Target, an RNase H type-1 domain-containing protein from Chloroflexota: MEGRESCKLVTIMWNFHKVRLARVWVFCDGGLSVADYGDAPRPAPALEFSPGCGALVRNDDGAILDWAWRTLPQVTSVEAEYAGLLLGVELARRQATNEVIFVMDSAVVVGQMTGRFAVNSPRLRRWYRQACEATQRLPKVGFRHVPRAWNPLADALARQAGLPWAALRAQLEKE

Starting binder, a nanobody (VHH): QVQLQESGGGLVQPGGSLRLSCAASGTIIRRNVVGWYRQAPGKERELVASILDSGDTAYAESVEGRFTISRDNVKNTLYLQMNSLKPEDTAMYYCRDDRTDSWGQGTQVTVSS

Backbone model:
């Protein structure tokens, strides 16, 4: 809306009537993509992995409200999972909501964030502290561990390389 | 195709010990997040111990100090040494490779008086 006063007034009135969501569900994932070599010679180990993370936000009806993905520097797969959680927090902060439920397929990350597992790794402790600080700035926060098969879109966003990306993008944009 | 095969379960008295093994093929577990899960009757499958791809270990609070996860990179085999076993440790134990989302068939551990 680009009209000077008319567009401003219409936009303000429309946004003023938006309903605050009771809750959003933030699906997060991170990992190391394995390149498909087919018949080609296997490259050096550093070229076998493309670290990445992805996240998407759904409302209670399952509609996708937002989504993102990010390539990562060289990190471990568990560090990539934490990066996915942090990306999910970024998306959650854009929502007007009373509760945020993070959905992840990493039992280690969920266990650490919920206090069931200690964080003894110095590398992971830095990621953990950052995730704790970031999630503390949200309203009520919960975590759900799910099987990988129940987190397919976040996994697809995290794996962007080598996927039928055009099909994934079309699916995410339709919802 | 990745295959994981658990062994070493059995019946043991409280306070006893068992060592579980998971032989892996079709994957190199040295660089993967690998772990042991367990499922008691009527309960959800839960992570018990893991070796992270950094090489660090992680343990559930309920088994810390009693269980030790390790691996043999030459044999491509994951182990769980279980000491001071309690009846609540009774479960089917599964080995998992997180990177490939692969599971073994499980090995039963029963701790009974």
């Amino acid at each position: 809306m680009e009209g000077r006063e008319s567009c401003k007034l219409v936009t303000i009135m429309w946004n003023f009537h938006k309903v605050r969501l009771a809750r959003v569900w933030v699906f997060c994932d991170g990992g190391l993509s394995v390149a498909d070599y087919g018949d080609a010679p296997r490259p050096a180990p550093a070229l076998e992995f493309s670290p990445g993370c992805g996240a998407l936000v759904r409302n209670d009806d399952g509609a996708i409200l937002d989504w993102a993905w990010r390539t990562l520097p060289q990190v471990t797969s568990v560090e990539a999972e934490y990066a996915g959680l942090l990306l999910g927090v970024e998306l959650a902060r854009r929502q007007a909501t009373n509760e945020v439920i993070f959905v992840m397929d990493s039992a280690v990350v969920v266990g650490q964030m919920t206090g069931r597992f200690a964080v003894n790794s110095p590398r992971l402790r830095r990621w953990y502290r950052q995730a704790c600080e970031a999630t503390q700035r949200l309203p009520k926060v919960g975590f759900r561990h799910v099987p990988r098969a129940w987190n397919p879109l976040a996994d697809a966003l995290a794996r962007q390389a080598g996927l039928p990306w055009a099909a994934l993008r079309a699916q995410l944009e339709k919802e | 195709q990745v295959q994981l095969q658990e062994s070493g379960g059995g019946l043991v008295q409280p306070g006893g010990s068992l060592r579980l093994s998971c032989a892996a093929s079709g994957t190199i577990i040295r660089r993967n997040v690998v772990g042991w899960y367990r499922q008691a009757p009527g309960k959800e499958r839960e992570l018990v111990a893991s070796i992270l791809d950094s090489g660090d270990t992680a343990y559930a609070e309920s088994v810390e100090g009693r269980f030790t996860i390790s691996r043999d990179n030459v044999k491509n085999t994951l182990y769980l040494q279980m000491n001071s076993l309690k009846p609540e440790d009774t479960a089917m134990y599964y080995c998992r490779d997180d990177r490939t989302d692969s599971w073994g068939q499980g090995t039963q551990v029963t701790v009974s008086s």

Numbering runs sequentially along each chain, not by an antibody scheme. All structures and binding effects here are computed estimates that only experiments could confirm.

The site combines a nonpolar patch (Val78, Ala107, Val108, Phe117) with polar residues including Thr76, Ser77, Ser121 and Arg148. The binder's Leu47, Leu52, Ala58 and Ala60 cover the patch. Its CDR2 aspartates, Asp53 and Asp56, hydrogen-bond to target Ser77 and Ser121 respectively, while its CDR3 backbone reaches Arg148.

Each step makes swaps in the parent sequence, meaning the best binder so far.

## Step 1: positions 99 and 101

The variant with arginine 99 to tryptophan and aspartate 101 to lysine is predicted to bind far less tightly than the parent sequence. In the parent's CDR3, Arg99 makes a backbone hydrogen bond to target Arg148, which Asp101 only grazes. The variant cannot be placed reliably. Added bulk or a positive charge near Arg148 could be responsible.

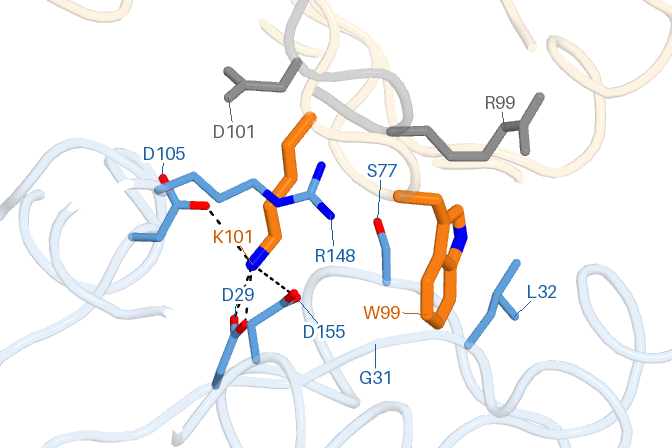
Arginine 99 to tryptophan and aspartate 101 to lysine near target Asp105 and Arg148, with old side chains gray, new ones orange and target residues blue. These views use one predicted model apiece and draw its polar contacts as dashes; the discussion ignores those that don't recur across predictions.

## Step 2: position 101

Swapping aspartate 101 to leucine alone reduces predicted binding and leaves the binder's position uncertain. Although Asp101 makes little contact with target Arg148, its negative charge may supply an attraction that neither leucine nor lysine can.

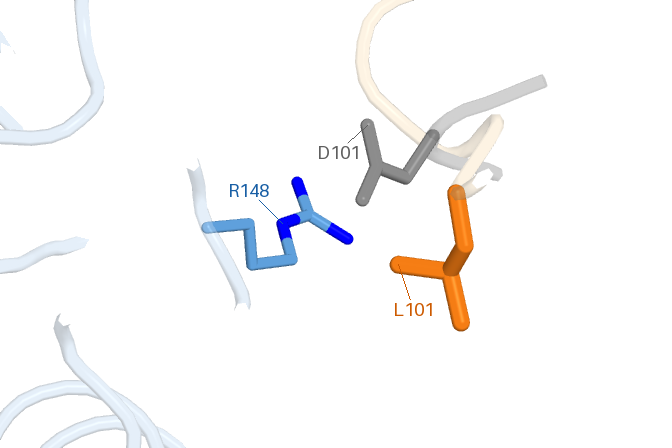
Aspartate 101 to leucine, overlaid on the parent's pose beside target Arg148.

## Step 3: position 58

Alanine 58 to leucine has a favorable computed effect on binding. In CDR2, alanine reaches only target Phe117, whereas leucine lies against both Phe117 and Val108. Burying more nonpolar surface probably outweighs two losses: binder Leu47's contact with Val108, and binder Glu61's backbone hydrogen bond to target Arg116. Leu58 is carried forward.

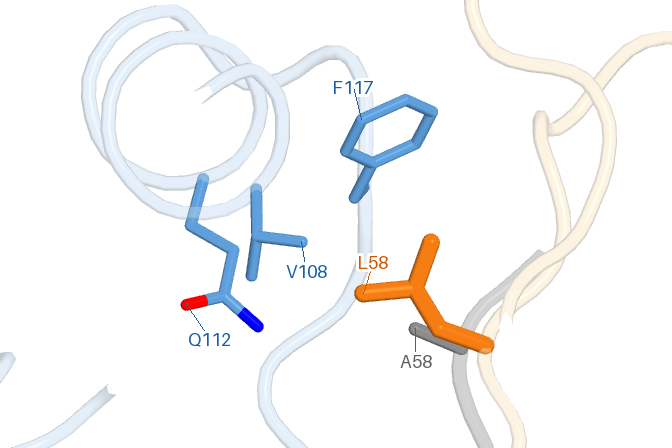
Alanine 58 to leucine among target Val108, Gln112 and Phe117.

## Step 4: positions 58 and 96

With leucine 58 to serine and arginine 96 to isoleucine, estimated affinity is much lower than the parent's. Leu58 bridges target Val108 and Phe117, and CDR3's Arg96 brushes target Arg148, but the variant has no dependable pose. Small, polar serine seems ill suited to the patch, though either swap could be at fault.

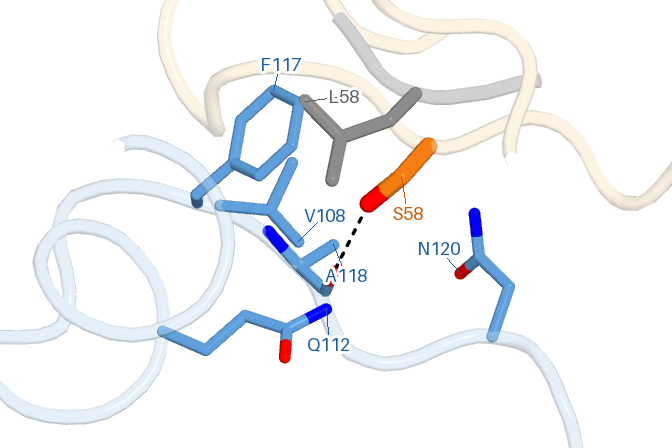
Leucine 58 to serine near target Val108 and Phe117.

## Step 5: positions 52 and 59

The leucine 52 to valine, tyrosine 59 to glycine variant is modelled as binding far less tightly, with no trustworthy placement. In the parent's CDR2, Leu52 rests on target Val78 and Val108, while Tyr59 skims Phe117. Valine may fall short of its partners, or glycine may loosen the strand beside Leu58.

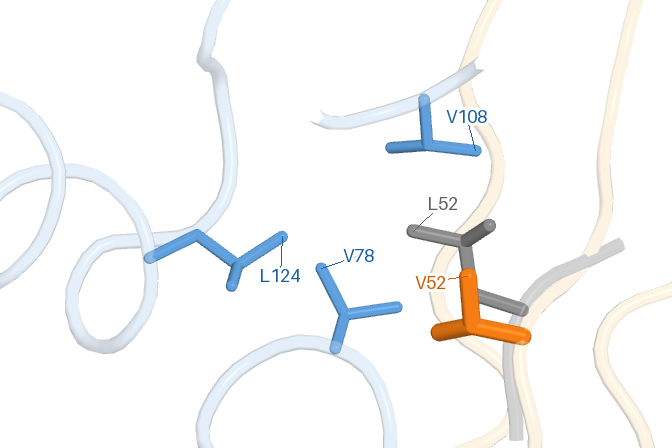
Leucine 52 to valine near target Val78, Val108 and Leu124.

## Step 6: positions 52 and 59

Swapping leucine 52 to tyrosine and tyrosine 59 to valine sharply reduces predicted binding. The same contacts are at stake, and again the model cannot settle on a pose. With both smaller and larger replacements faring poorly, leucine may fit target Val108 closely, but position 59 changes both times too.

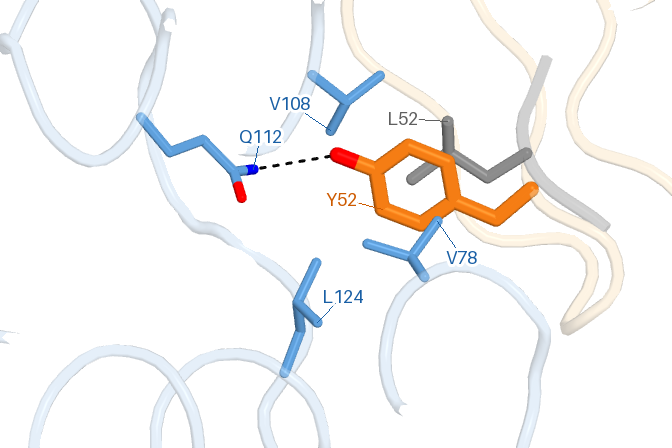
Leucine 52 to tyrosine near target Val78, Val108 and Leu124.

## Step 7: positions 98 and 99

Aspartate 98 to tyrosine with arginine 99 to lysine has a strongly unfavorable computed effect. Both original residues hydrogen-bond to target Arg148 through the backbone, and the variant's contacts cannot be established. Such bonds depend on loop shape, which new side chains might disturb. Tyrosine also removes a negative charge near Arg148.

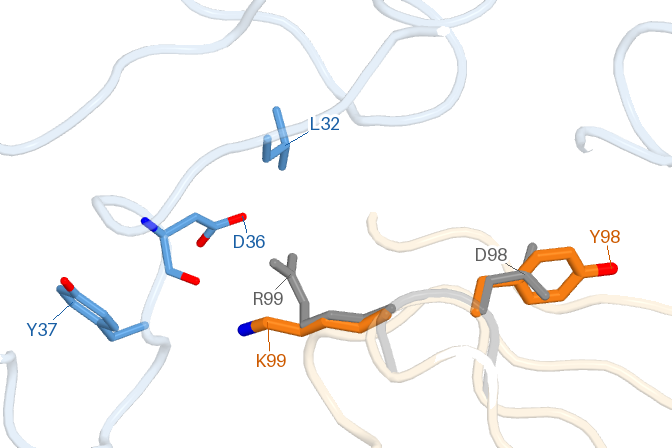
Aspartate 98 to tyrosine and arginine 99 to lysine, overlaid on the parent's pose near target Leu32, Asp36 and Tyr37.

## Step 8: positions 58 and 99

For leucine 58 to phenylalanine with arginine 99 to lysine, estimated affinity is far below the parent's, and no clear pose emerges. A rigid ring may not fit where leucine meets target Val108 and Phe117. However, Lys99 is shared with the previous step and could explain both results.

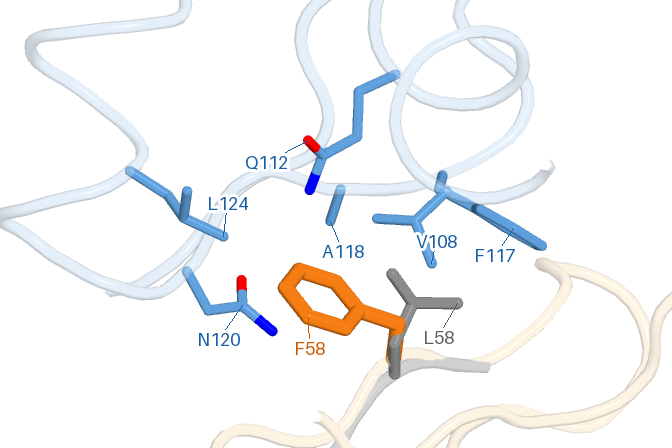
Leucine 58 to phenylalanine near target Val108, Gln112 and Phe117.

## Step 9: positions 53 and 58

The aspartate 53 to glutamate, leucine 58 to methionine variant is expected to bind much less tightly, and its placement is unresolved. Asp53 sits against target Thr76 and Ser77, hydrogen-bonding to Ser77's side chain and backbone. Glutamate keeps the charge but may overshoot these partners, while flexible methionine may fill the nonpolar patch less snugly.

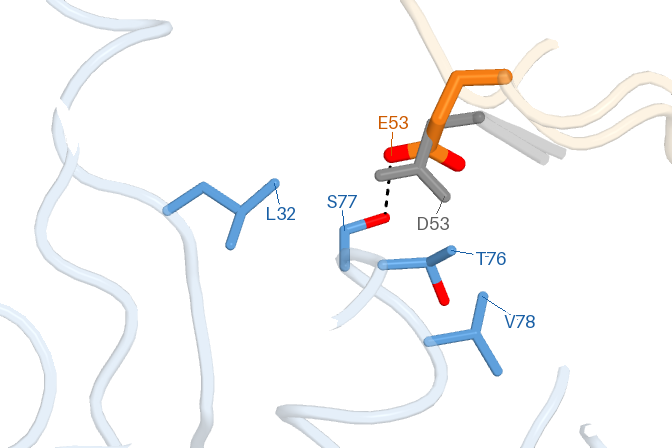
Aspartate 53 to glutamate beside target Thr76, Ser77 and Val78.

## Step 10: positions 30 and 31

Swapping arginine 30 to valine and arginine 31 to leucine reduces predicted binding. Neither CDR1 position holds a lasting contact with the target before or after, so the contacts do not explain the drop.

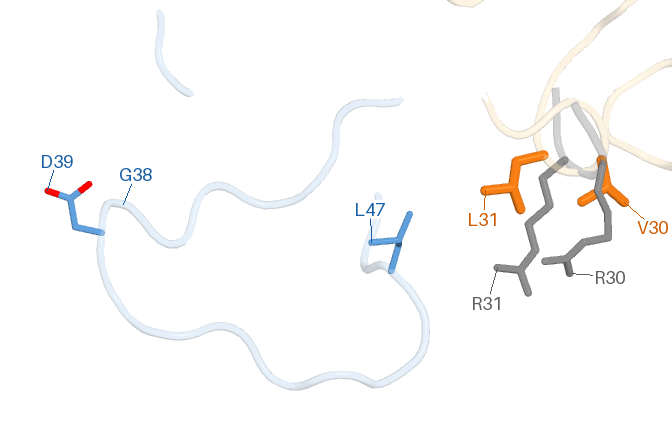
Arginine 30 to valine and arginine 31 to leucine, with target Gly38, Asp39 and Leu47.

## Step 11: positions 54 and 59

Serine 54 to leucine with tyrosine 59 to lysine has a favorable computed effect. Ser54 in CDR2 hardly meets target Thr76, whereas leucine nestles against Thr76 and Arg123, both of which offer some nonpolar surface. Lys59, like the tyrosine, only skims target Phe117.

Binder Asp53 gains a hydrogen bond to target Val78's backbone, while Asp56 loses its bond to Ser121 and Ala60 leaves Phe117. The contacts suggest Leu54 as the source of the gain, but it is not tested alone. Both swaps are carried forward.

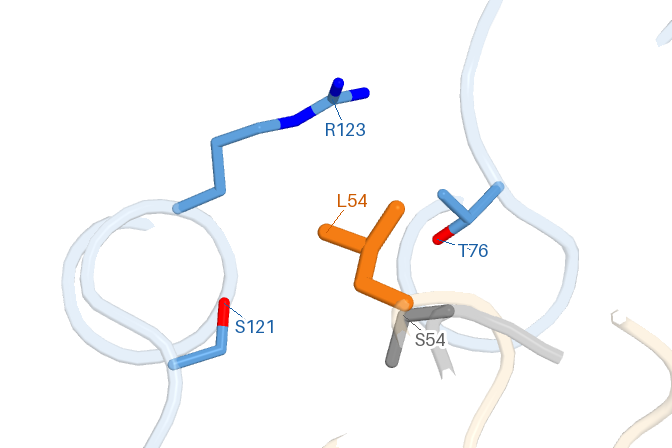
Serine 54 to leucine near target Thr76, Ser121 and Arg123.

## Step 12: positions 57 and 58

With threonine 57 to serine and leucine 58 to tryptophan, estimated affinity is much lower than the parent's. Thr57 makes a backbone hydrogen bond to target Asn120, which serine could in principle retain. The variant lacks a convincing pose, plausibly because tryptophan crowds target Val108 and Phe117, though the swaps are not separated.

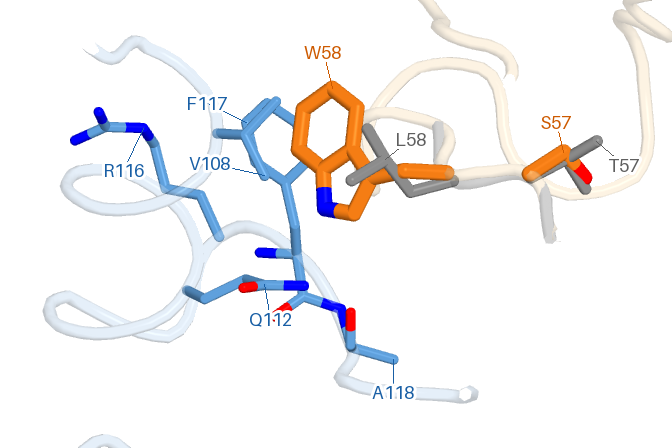
Threonine 57 to serine and leucine 58 to tryptophan, overlaid on the parent's pose near target Val108, Gln112 and Phe117.

## Step 13: position 96

The arginine 96 to isoleucine variant is predicted to bind far less tightly. Isoleucine makes no stable target contact, a like-charge pairing with target Arg148 disappears, and binder Asp98 gains a salt bridge to Arg148. These changes look helpful and do not explain the loss. Arg96 may support CDR3's shape, and its removal might also account for step 4.

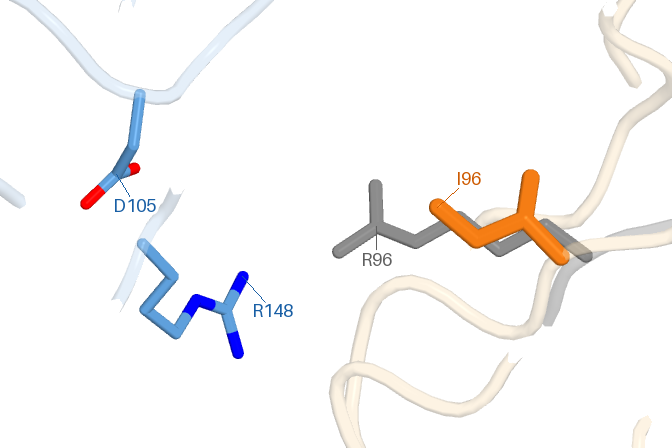
Arginine 96 to isoleucine near target Asp105 and Arg148.

## Step 14: positions 52 and 100

Swapping leucine 52 to phenylalanine and threonine 100 to tyrosine greatly reduces predicted binding. In this parent, Leu52 leans on target Val108 and CDR3's Thr100 lightly touches target Arg148. The variant has no reliable pose, and either new ring could be crowding the interface.

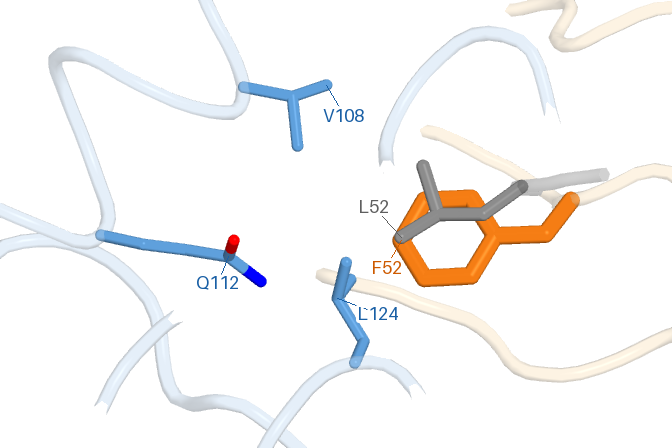
Leucine 52 to phenylalanine, overlaid on the parent's pose near target Val108, Gln112 and Leu124.

## Step 15: position 99

Arginine 99 to methionine has a strongly unfavorable computed effect. Here Arg99 lies near the like-charged target Arg42, while methionine makes only glancing contact with target Leu32, Ser77 and Arg148. The contacts offer no clear cause. Since variants carrying tryptophan or lysine also fare poorly, arginine may provide something beyond length or charge.

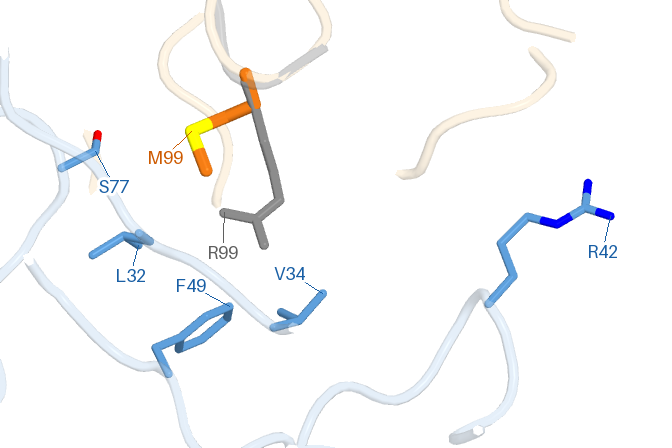
Arginine 99 to methionine near target Leu32, Arg42 and Ser77.

## Step 16: positions 52 and 53

For leucine 52 to tyrosine with aspartate 53 to histidine, estimated affinity is far below the parent's, and the pose is undetermined. The swaps replace both Leu52, against target Val108, and Asp53, bonded to target Ser77 and Val78. Histidine probably cannot reproduce a compact carboxylate's hydrogen bonds, and tyrosine may be too bulky.

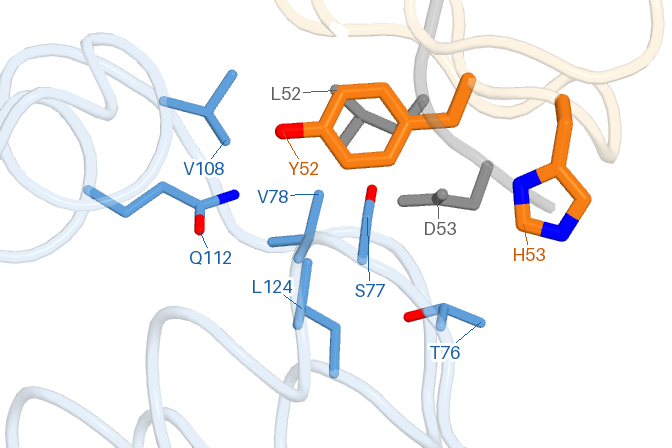
Leucine 52 to tyrosine and aspartate 53 to histidine, overlaid on the parent's pose near target Ser77, Val78 and Val108.

## Step 17: positions 31 and 50

The arginine 31 to glycine, serine 50 to alanine variant is predicted to bind more tightly than the parent sequence. Position 31 has no persistent target contact either way, and Ala50 in CDR2 gives up serine's faint contact with target Val108. Binder Asp98 gains a salt bridge to target Arg148, but that also happens in step 13, so the cause remains unclear. Both swaps are kept.

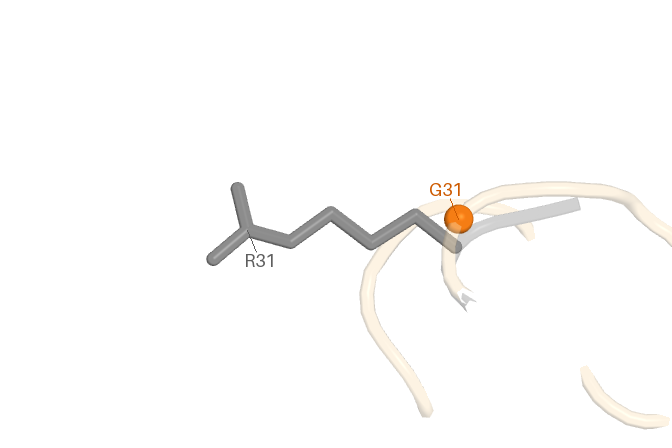
Arginine 31 to glycine, with no target residue close enough to draw.

## The resulting design

The best design overall: QVQLQESGGGLVQPGGSLRLSCAASGTIIRGNVVGWYRQAPGKERELVAAILDLGDTLKAESVEGRFTISRDNVKNTLYLQMNSLKPEDTAMYYCRDDRTDSWGQGTQVTVSS

It carries Gly31, Ala50, Leu54, Leu58 and Lys59, and is predicted to bind far better than the starting nanobody, with a confidently modelled interface.

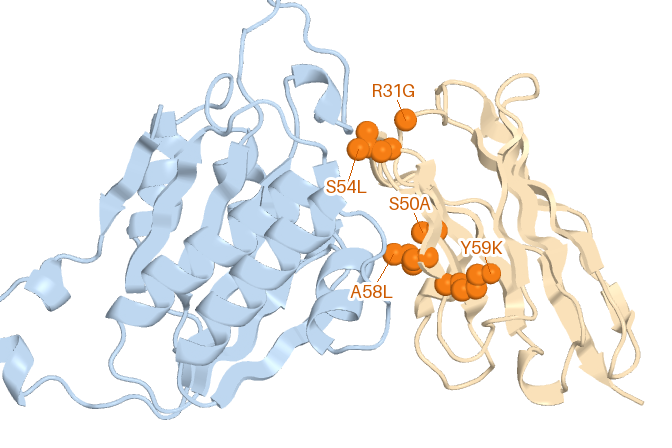
The whole final complex, with the target pale blue, the binder pale orange and side chains that differ from the start as orange spheres.

## What this target wants

The predictions favor medium-sized aliphatic side chains in CDR2: Leu58 across target Val108 and Phe117, Leu52 against Val108, and Leu54 against Thr76 and Arg123. Only Leu58's benefit is isolated. Between these leucines, short, acidic Asp53 hydrogen-bonds to target Ser77 and the Val78 backbone. The binder's framework extends the interface, with Tyr37 on target Ala107, Leu47 on Ala107 and Phe117, and Glu46 in a salt bridge with Arg116.

In CDR3, the predictions favor keeping Asp98 and Asp101 beside target Arg148, and retaining Arg96 and Arg99 despite nearby positive charges. They disfavor nonpolar replacements at binder positions 96, 99 and 101. On the weaker evidence of paired swaps, they also argue against aromatic rings or small replacements for Leu52 and Leu58, anything longer than aspartate at 53, and making both 30 and 31 hydrophobic.